# Fitting a minibinder to an OmpR family regulator

A phenylalanine offers its aromatic ring from a helix of our target, a DNA-binding response regulator of the OmpR family from Bacteroidota. It shares the site with other hydrophobic side chains, several polar and charged ones, and a short loop. Our binder is a helical protein of 63 residues.

Target sequence: MKNVALIIDDEKDTCLLLKHFLKRKGIYSYYALTLQEGVGKAMEVKPNWLFLDNNLPDGFGLDRVKEIKSLSPNSKIIMISAMGNLFELASSAGADSFIEKPLDFNKIEKSMAL

Starting binder: MKKIYKEIKEVFKEKASKFSKIDVNLALYLYLVKGGSPEEVVDQIIEKKNEGKTTEEILDWID

Predicted complex (target, then binder):
Amino acid sequence: MKNVALIIDDEKDTCLLLKHFLKRKGIYSYYALTLQEGVGKAMEVKPNWLFLDNNLPDGFGLDRVKEIKSLSPNSKIIMISAMGNLFELASSAGADSFIEKPLDFNKIEKSMAL
Amino acid sequence: MKKIYKEIKEVFKEKASKFSKIDVNLALYLYLVKGGSPEEVVDQIIEKKNEGKTTEEILDWID
């Protein structure tokens, strides 16, 4: 069983912050700053957890949830967005959890079922 | 956590002329790792920023 995450967010500082938080939980993480890079890494890495921001420079994460689930069916997809009204759409697309920004480390931990 | 985030943000508003969302998140992370009061974690992040530390350097220091 892998203890690996992938973070797809265009803000590098956010990626670094989450990477450090996850490392303290014994979880190694990759990150991608674009949606296209992120989808490719999801297929390659097949992470246990995938943190997906919705607003990315090359599209909306929500639009790629079904594809990511197909490419990496065992990944728990945790969407993170400033737009709190996306929960129903994210869930219908196959996301396992939805977290509204600003970041809440307790909610992140709970969404990972750690 | 939203409550603690808000408290840290309000302390930044009182103590700093300029601050960003990442500054607040770094202070929150410091709070989670090392504890302390909202005022103490904000003071430490401001000090590191004034020393010219990058986000990555601050994260390495916290860990």

Nothing here has been measured at the bench: the structures and the effects on binding are all predictions. Each mutant is compared with the working design, the best binder so far.

## K21R

Does K21R strengthen binding to the target?

Result: No, predicted binding stays about the same. Lys21, in binder helix 2, has no lasting contact with the target. Arginine keeps the positive charge and finds no steady partner either, so lysine stays.

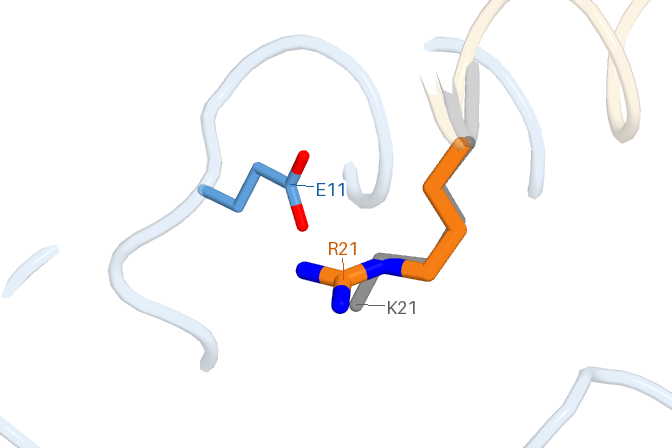
K21R is shown with target Glu11, with the old side chain in gray, the new one in orange and the target residue in blue. These views use one predicted model apiece and draw its polar contacts as dashes; the description keeps to bonds found in a majority of the models.

## L32E

Would swapping the working design for the L32E mutant improve our binder?

Result: No, the model calls it a lateral change. Leu32, in binder helix 2, rests against that target phenylalanine, Phe105. Glutamate keeps the contact, perhaps through the carbon stem beneath its charged tip. We keep leucine.

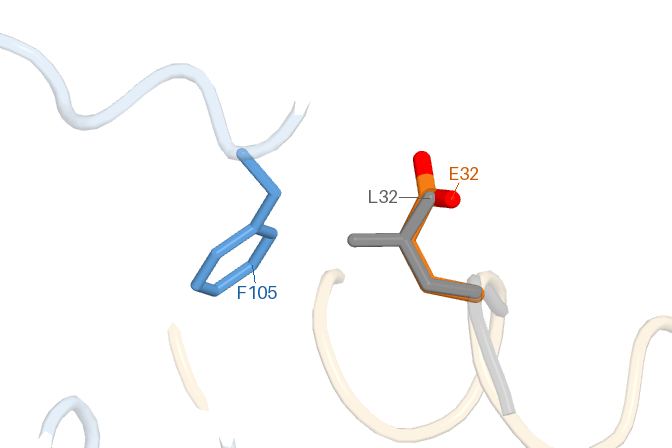
L32E is shown with target Phe105.

## D63Y

Is the effect of D63Y on affinity enhancing, neutral or detrimental?

Result: Detrimental, by prediction. The binder's terminal Asp63 lies against target His20 and Arg24, making a hydrogen bond with the first and a salt bridge with the second. The tyrosine mutant cannot be placed reliably on the target. Losing the negative charge opposite Arg24 is a likely cause, though added bulk may also matter.

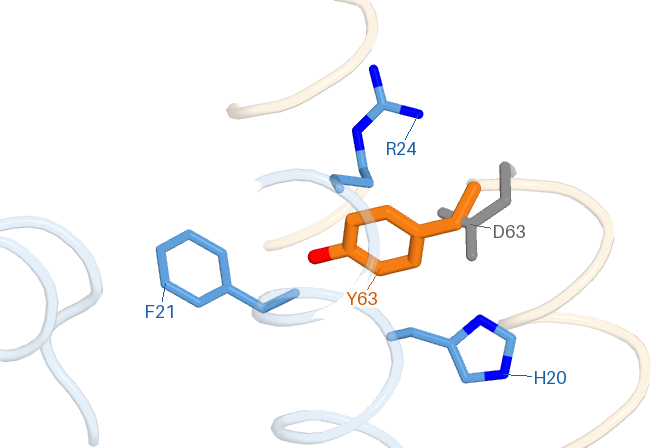
The D63Y mutant is laid onto the earlier design's pose, beside target His20, Phe21 and Arg24.

## W61F

How does W61F compare with the working design?

Result: It probably matches it. Neither tryptophan nor the smaller phenylalanine engages the target steadily from this position in binder helix 4, so Trp61 remains.

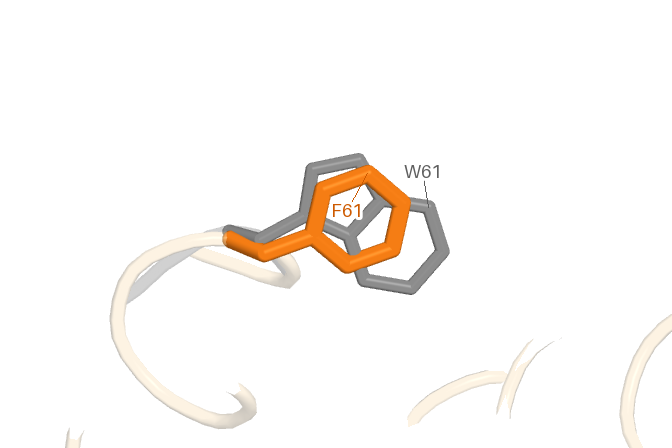
W61F is shown with no target residue near enough to draw.

## I46L

Does I46L tighten the binder's hold?

Result: No, computed binding is essentially unchanged. The mutation moves a branch within a hydrophobic side chain in binder helix 3, and neither version has a persistent target contact. Ile46 stays.

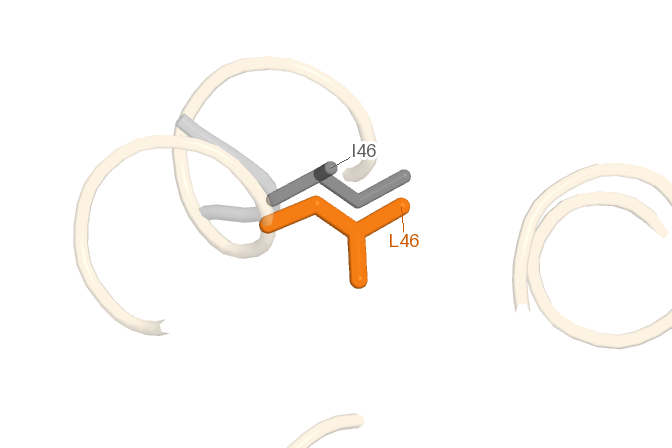
I46L appears without any nearby target residue.

## Y29I

Would we improve the binder by adopting Y29I?

Result: No, it is a predicted setback. From binder helix 2, Tyr29 touches target Leu17, His20, Phe21, Arg24 and Phe105, and hydrogen-bonds to the backbone of His20. With isoleucine, the binding arrangement becomes uncertain. A short, branched side chain presumably cannot span this surface, and it has no group to make that bond.

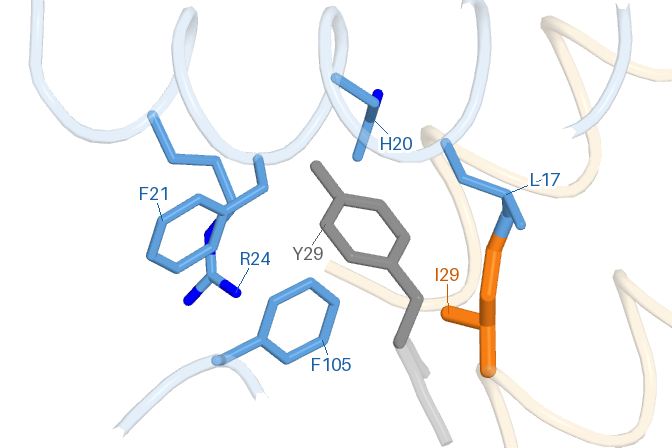
Y29I is shown among target Leu17, His20, Phe21, Arg24 and Phe105.

## Y29Q

How should we classify Y29Q: enhancing, neutral or detrimental?

Result: Detrimental to modelled affinity. Glutamine can form hydrogen bonds, but it lacks the broad ring that binder Tyr29 sets among the target's hydrophobic residues. No dependable complex emerges, which suggests that a polar tip alone is not enough.

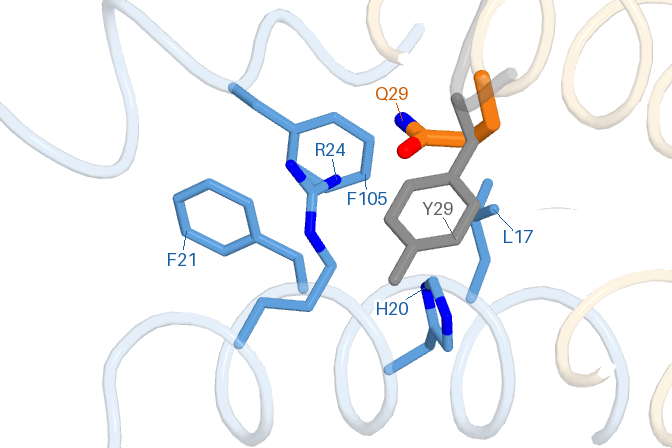
Y29Q is shown with target Leu17, His20, Phe21, Arg24 and Phe105.

## M1R

How does M1R fare against the working design?

Result: It probably performs about as well. Met1, at the start of the binder chain, leans on target Asp104. We might expect arginine to pair with that acid, but it makes no stable target contact, possibly because the chain end is mobile. Methionine stays.

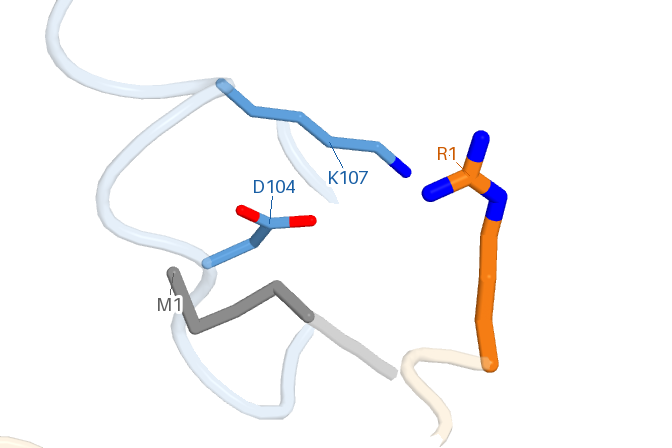
For M1R, the old binder is laid onto the new pose, with target Asp104 and Lys107.

## Y29W

Does Y29W make binding stronger?

Result: No, binding is predicted to weaken. Tryptophan is aromatic, yet the model cannot settle on how this mutant sits. Its double ring is larger and lacks tyrosine's hydroxyl. Together with the isoleucine and glutamine mutants, it suggests that binder position 29 needs both a particular shape and a well-placed hydrogen bond.

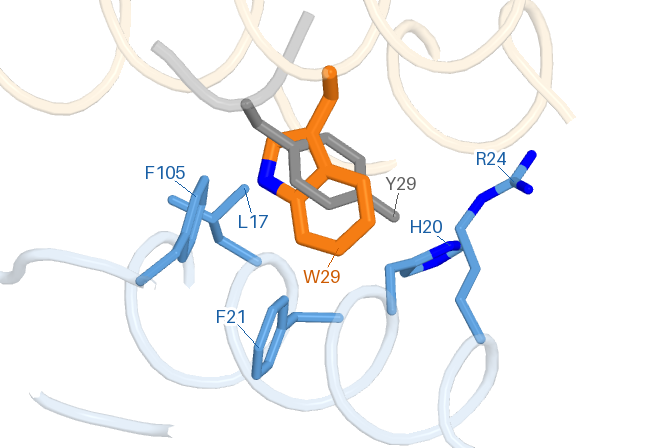
Y29W appears beside target Leu17, His20, Phe21, Arg24 and Phe105.

## Y29R

Would trading the working design for Y29R move us forward?

Result: No, the prediction is a large setback. No trustworthy placement replaces the contacts of binder Tyr29. Arginine gives up the ring and would bring a positive charge close to target Arg24 and its hydrophobic neighbors, which may explain the heavier penalty. We keep tyrosine.

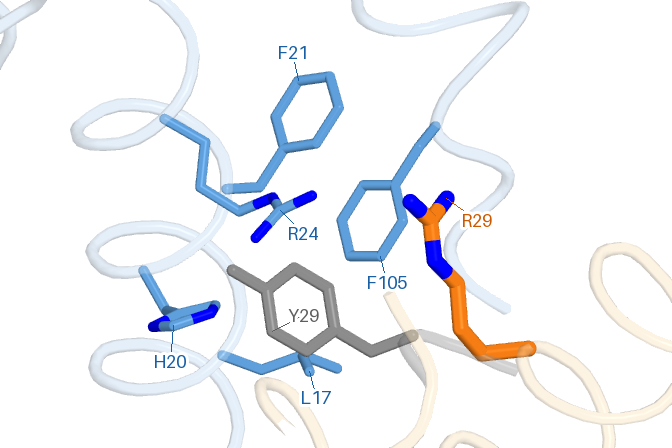
Y29R is drawn with target Leu17, His20, Phe21, Arg24 and Phe105.

## V33H

Is V33H enhancing, neutral or detrimental at the interface?

Result: Detrimental to predicted affinity. Val33, one turn along binder helix 2 from Tyr29, sits against target Arg24. The histidine mutant's position on the target is unclear, so we can only infer that a larger, more polar side chain fits poorly here. Valine stays.

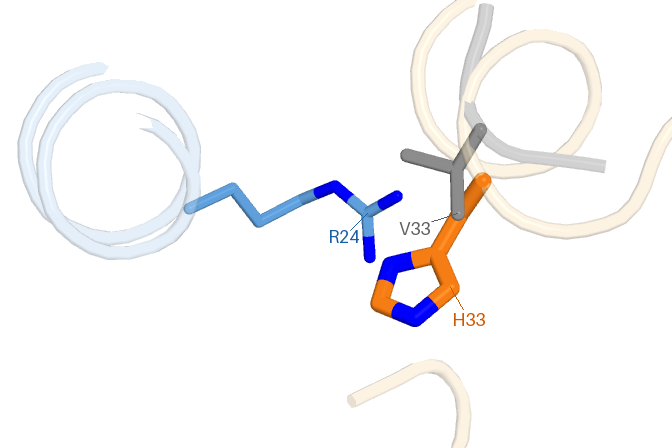
V33H is shown with target Arg24.

## Y5R

How does Y5R measure up to the working design?

Result: It probably outperforms it by a wide margin. Tyr5, in binder helix 1, rests on Pro102 in the target's loop. Arginine keeps that contact and adds a hydrogen bond to the backbone of target Leu103. Its long stem and hydrogen-donating tip plausibly let it do both jobs.

Elsewhere, binder Lys21 gains a salt bridge with target Glu11, which may contribute. The Y5R mutant becomes the working design.

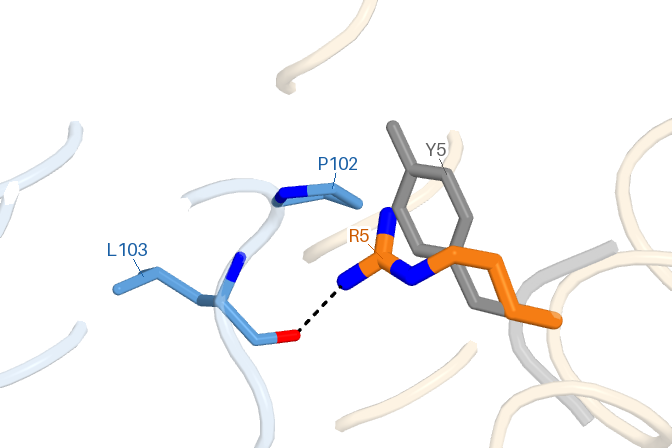
Y5R is shown with target Pro102 and Leu103.

## I22M

Does adding I22M strengthen binding?

Result: Yes, predicted binding is stronger. Ile22, in binder helix 2, touches target Asp13, while the longer, more flexible methionine reaches Thr14 as well. Binder Glu56 also comes to rest on target Leu16.

The salt bridge from binder Lys21 to target Glu11 disappears, so the broader packing seems to outweigh it. We carry Y5R+I22M forward.

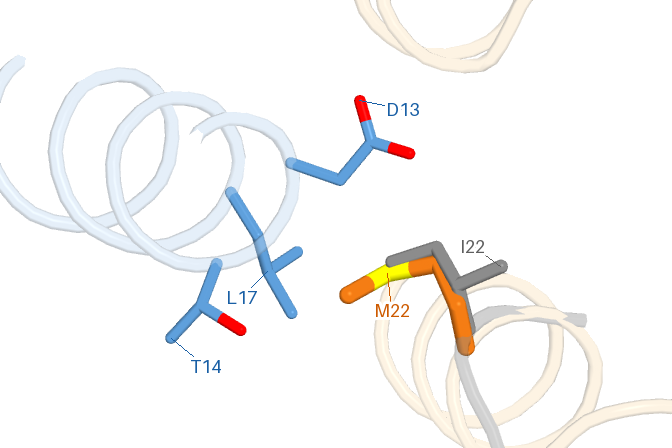
I22M is shown with target Asp13, Thr14 and Leu17.

## A27G

Would switching to the A27G mutant be an improvement?

Result: No, it is a sideways step in the model. Glycine removes a methyl group from binder helix 2, and neither residue holds a target contact. Glycine often loosens helices, but no clear cost appears here. Ala27 stays.

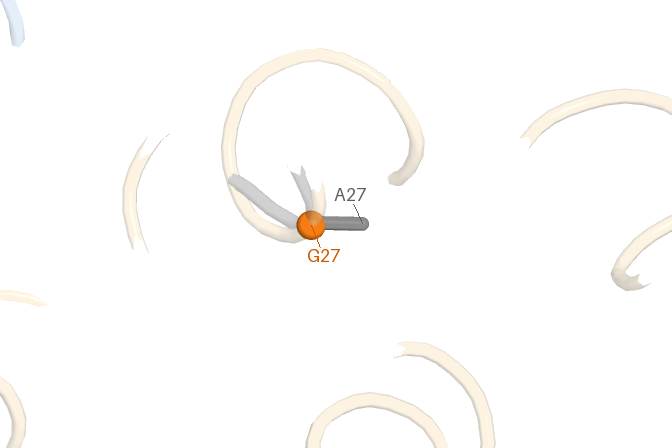
A27G is shown with no target residue within drawing range.

## N25L

Where does N25L fall: enhancing, neutral or detrimental?

Result: Detrimental to computed affinity. Asn25, in binder helix 2, meets target Leu17, and leucine does too, so the local contact does not explain the loss.

Farther away, binder Asp60 gains a hydrogen bond to target His20, but binder Met1 and Arg5 lose their packing against target Phe105 and Pro102, respectively. The binder may have shifted at the expense of its hold around the loop. We keep asparagine.

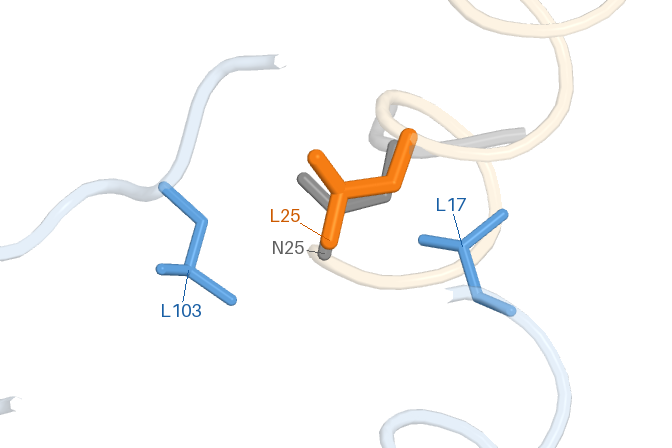
N25L is shown with target Leu17 and Leu103.

## S37T

How does S37T stand against the working design?

Result: It is probably its equal. Threonine adds a methyl group in a binder loop, where neither side chain keeps in touch with the target. Ser37 remains.

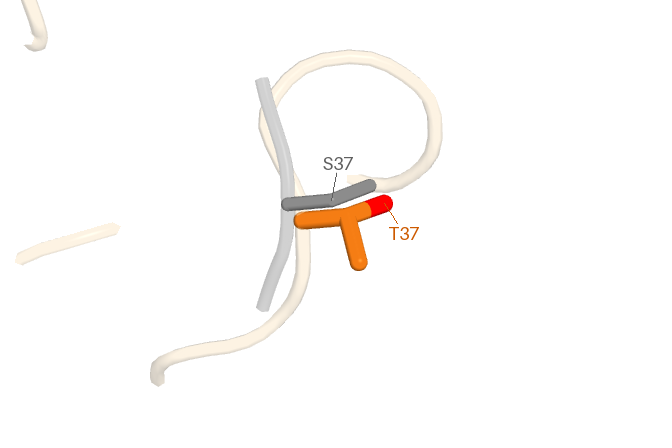
S37T appears with no target residue close enough to include.

## D60N

Does D60N give stronger binding?

Result: No, binding is expected to stay about the same. Asp60, in binder helix 4, only grazes target His20, as does asparagine. The charge seems to matter little at so marginal a contact, and aspartate stays.

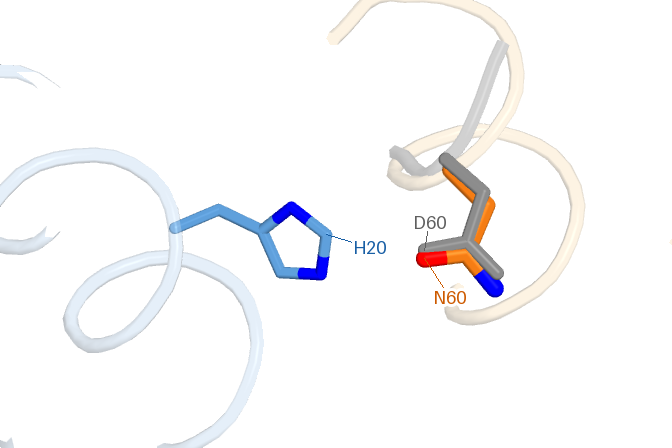
D60N is shown with target His20.

## R5V

Would replacing the working design with the R5V mutant help?

Result: No, it is a large predicted setback. Valine in binder helix 1 still touches target Pro102, but it cannot make arginine's hydrogen bond to the Leu103 backbone. Binder Met1 also leaves target Phe105.

New contacts appear: binder Lys9 and Val24 meet target Pro102, and binder Asn25 bonds to the backbone of target Leu103. They evidently do not compensate, which suggests that arginine's reach and geometry matter more than simply having a bond to that residue. Arg5 stays.

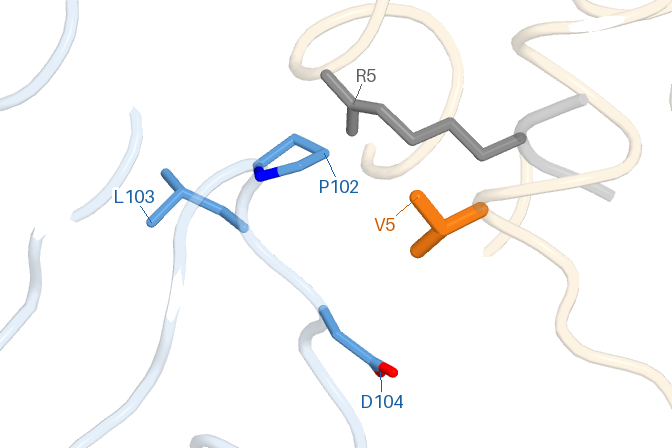
R5V is shown with target Pro102, Leu103 and Asp104.

## Y5R+I22M

The best design overall carries Y5R+I22M. It is predicted to be far better than the starting binder, and its interface is modelled with confidence.

Final binder: MKKIRKEIKEVFKEKASKFSKMDVNLALYLYLVKGGSPEEVVDQIIEKKNEGKTTEEILDWID

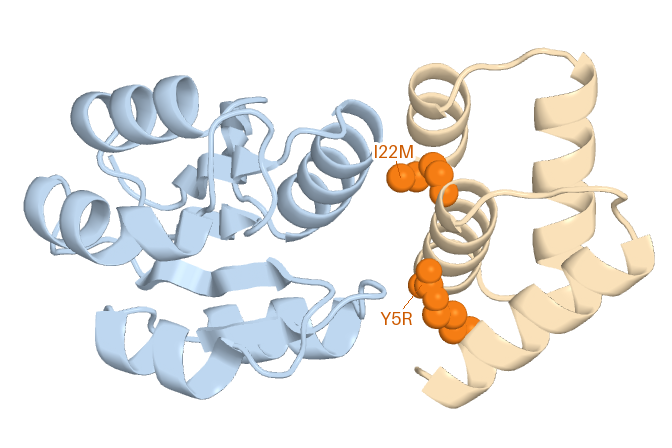
The whole final complex shows the target in pale blue and the binder in pale orange, with the Y5R+I22M side chains as orange spheres.

## What does this target want from a binder?

The predictions favor tyrosine at binder position 29, lying among target Leu17, His20, Phe21, Arg24 and Phe105 and bonding to the His20 backbone. Near target Arg24, they favor a compact valine at binder position 33 and an acidic aspartate at 63. They also favor arginine at binder position 5 to reach the target loop's backbone, methionine at 22 to cover target Asp13 and Thr14, and asparagine over leucine at 25.

Binder Leu28, Thr55, Glu56 and Leu59 also touch the target, but their preferences are untested. Positions 1 and 32 each tolerate the charged replacement tried, and mutations with little or no target contact make no clear difference.

The predictions argue against replacing binder Tyr29, even with another aromatic residue and especially with arginine. They likewise discourage putting bulky rings at binder positions 33 and 63, or trading Arg5 for a short side chain that cannot form a hydrogen bond.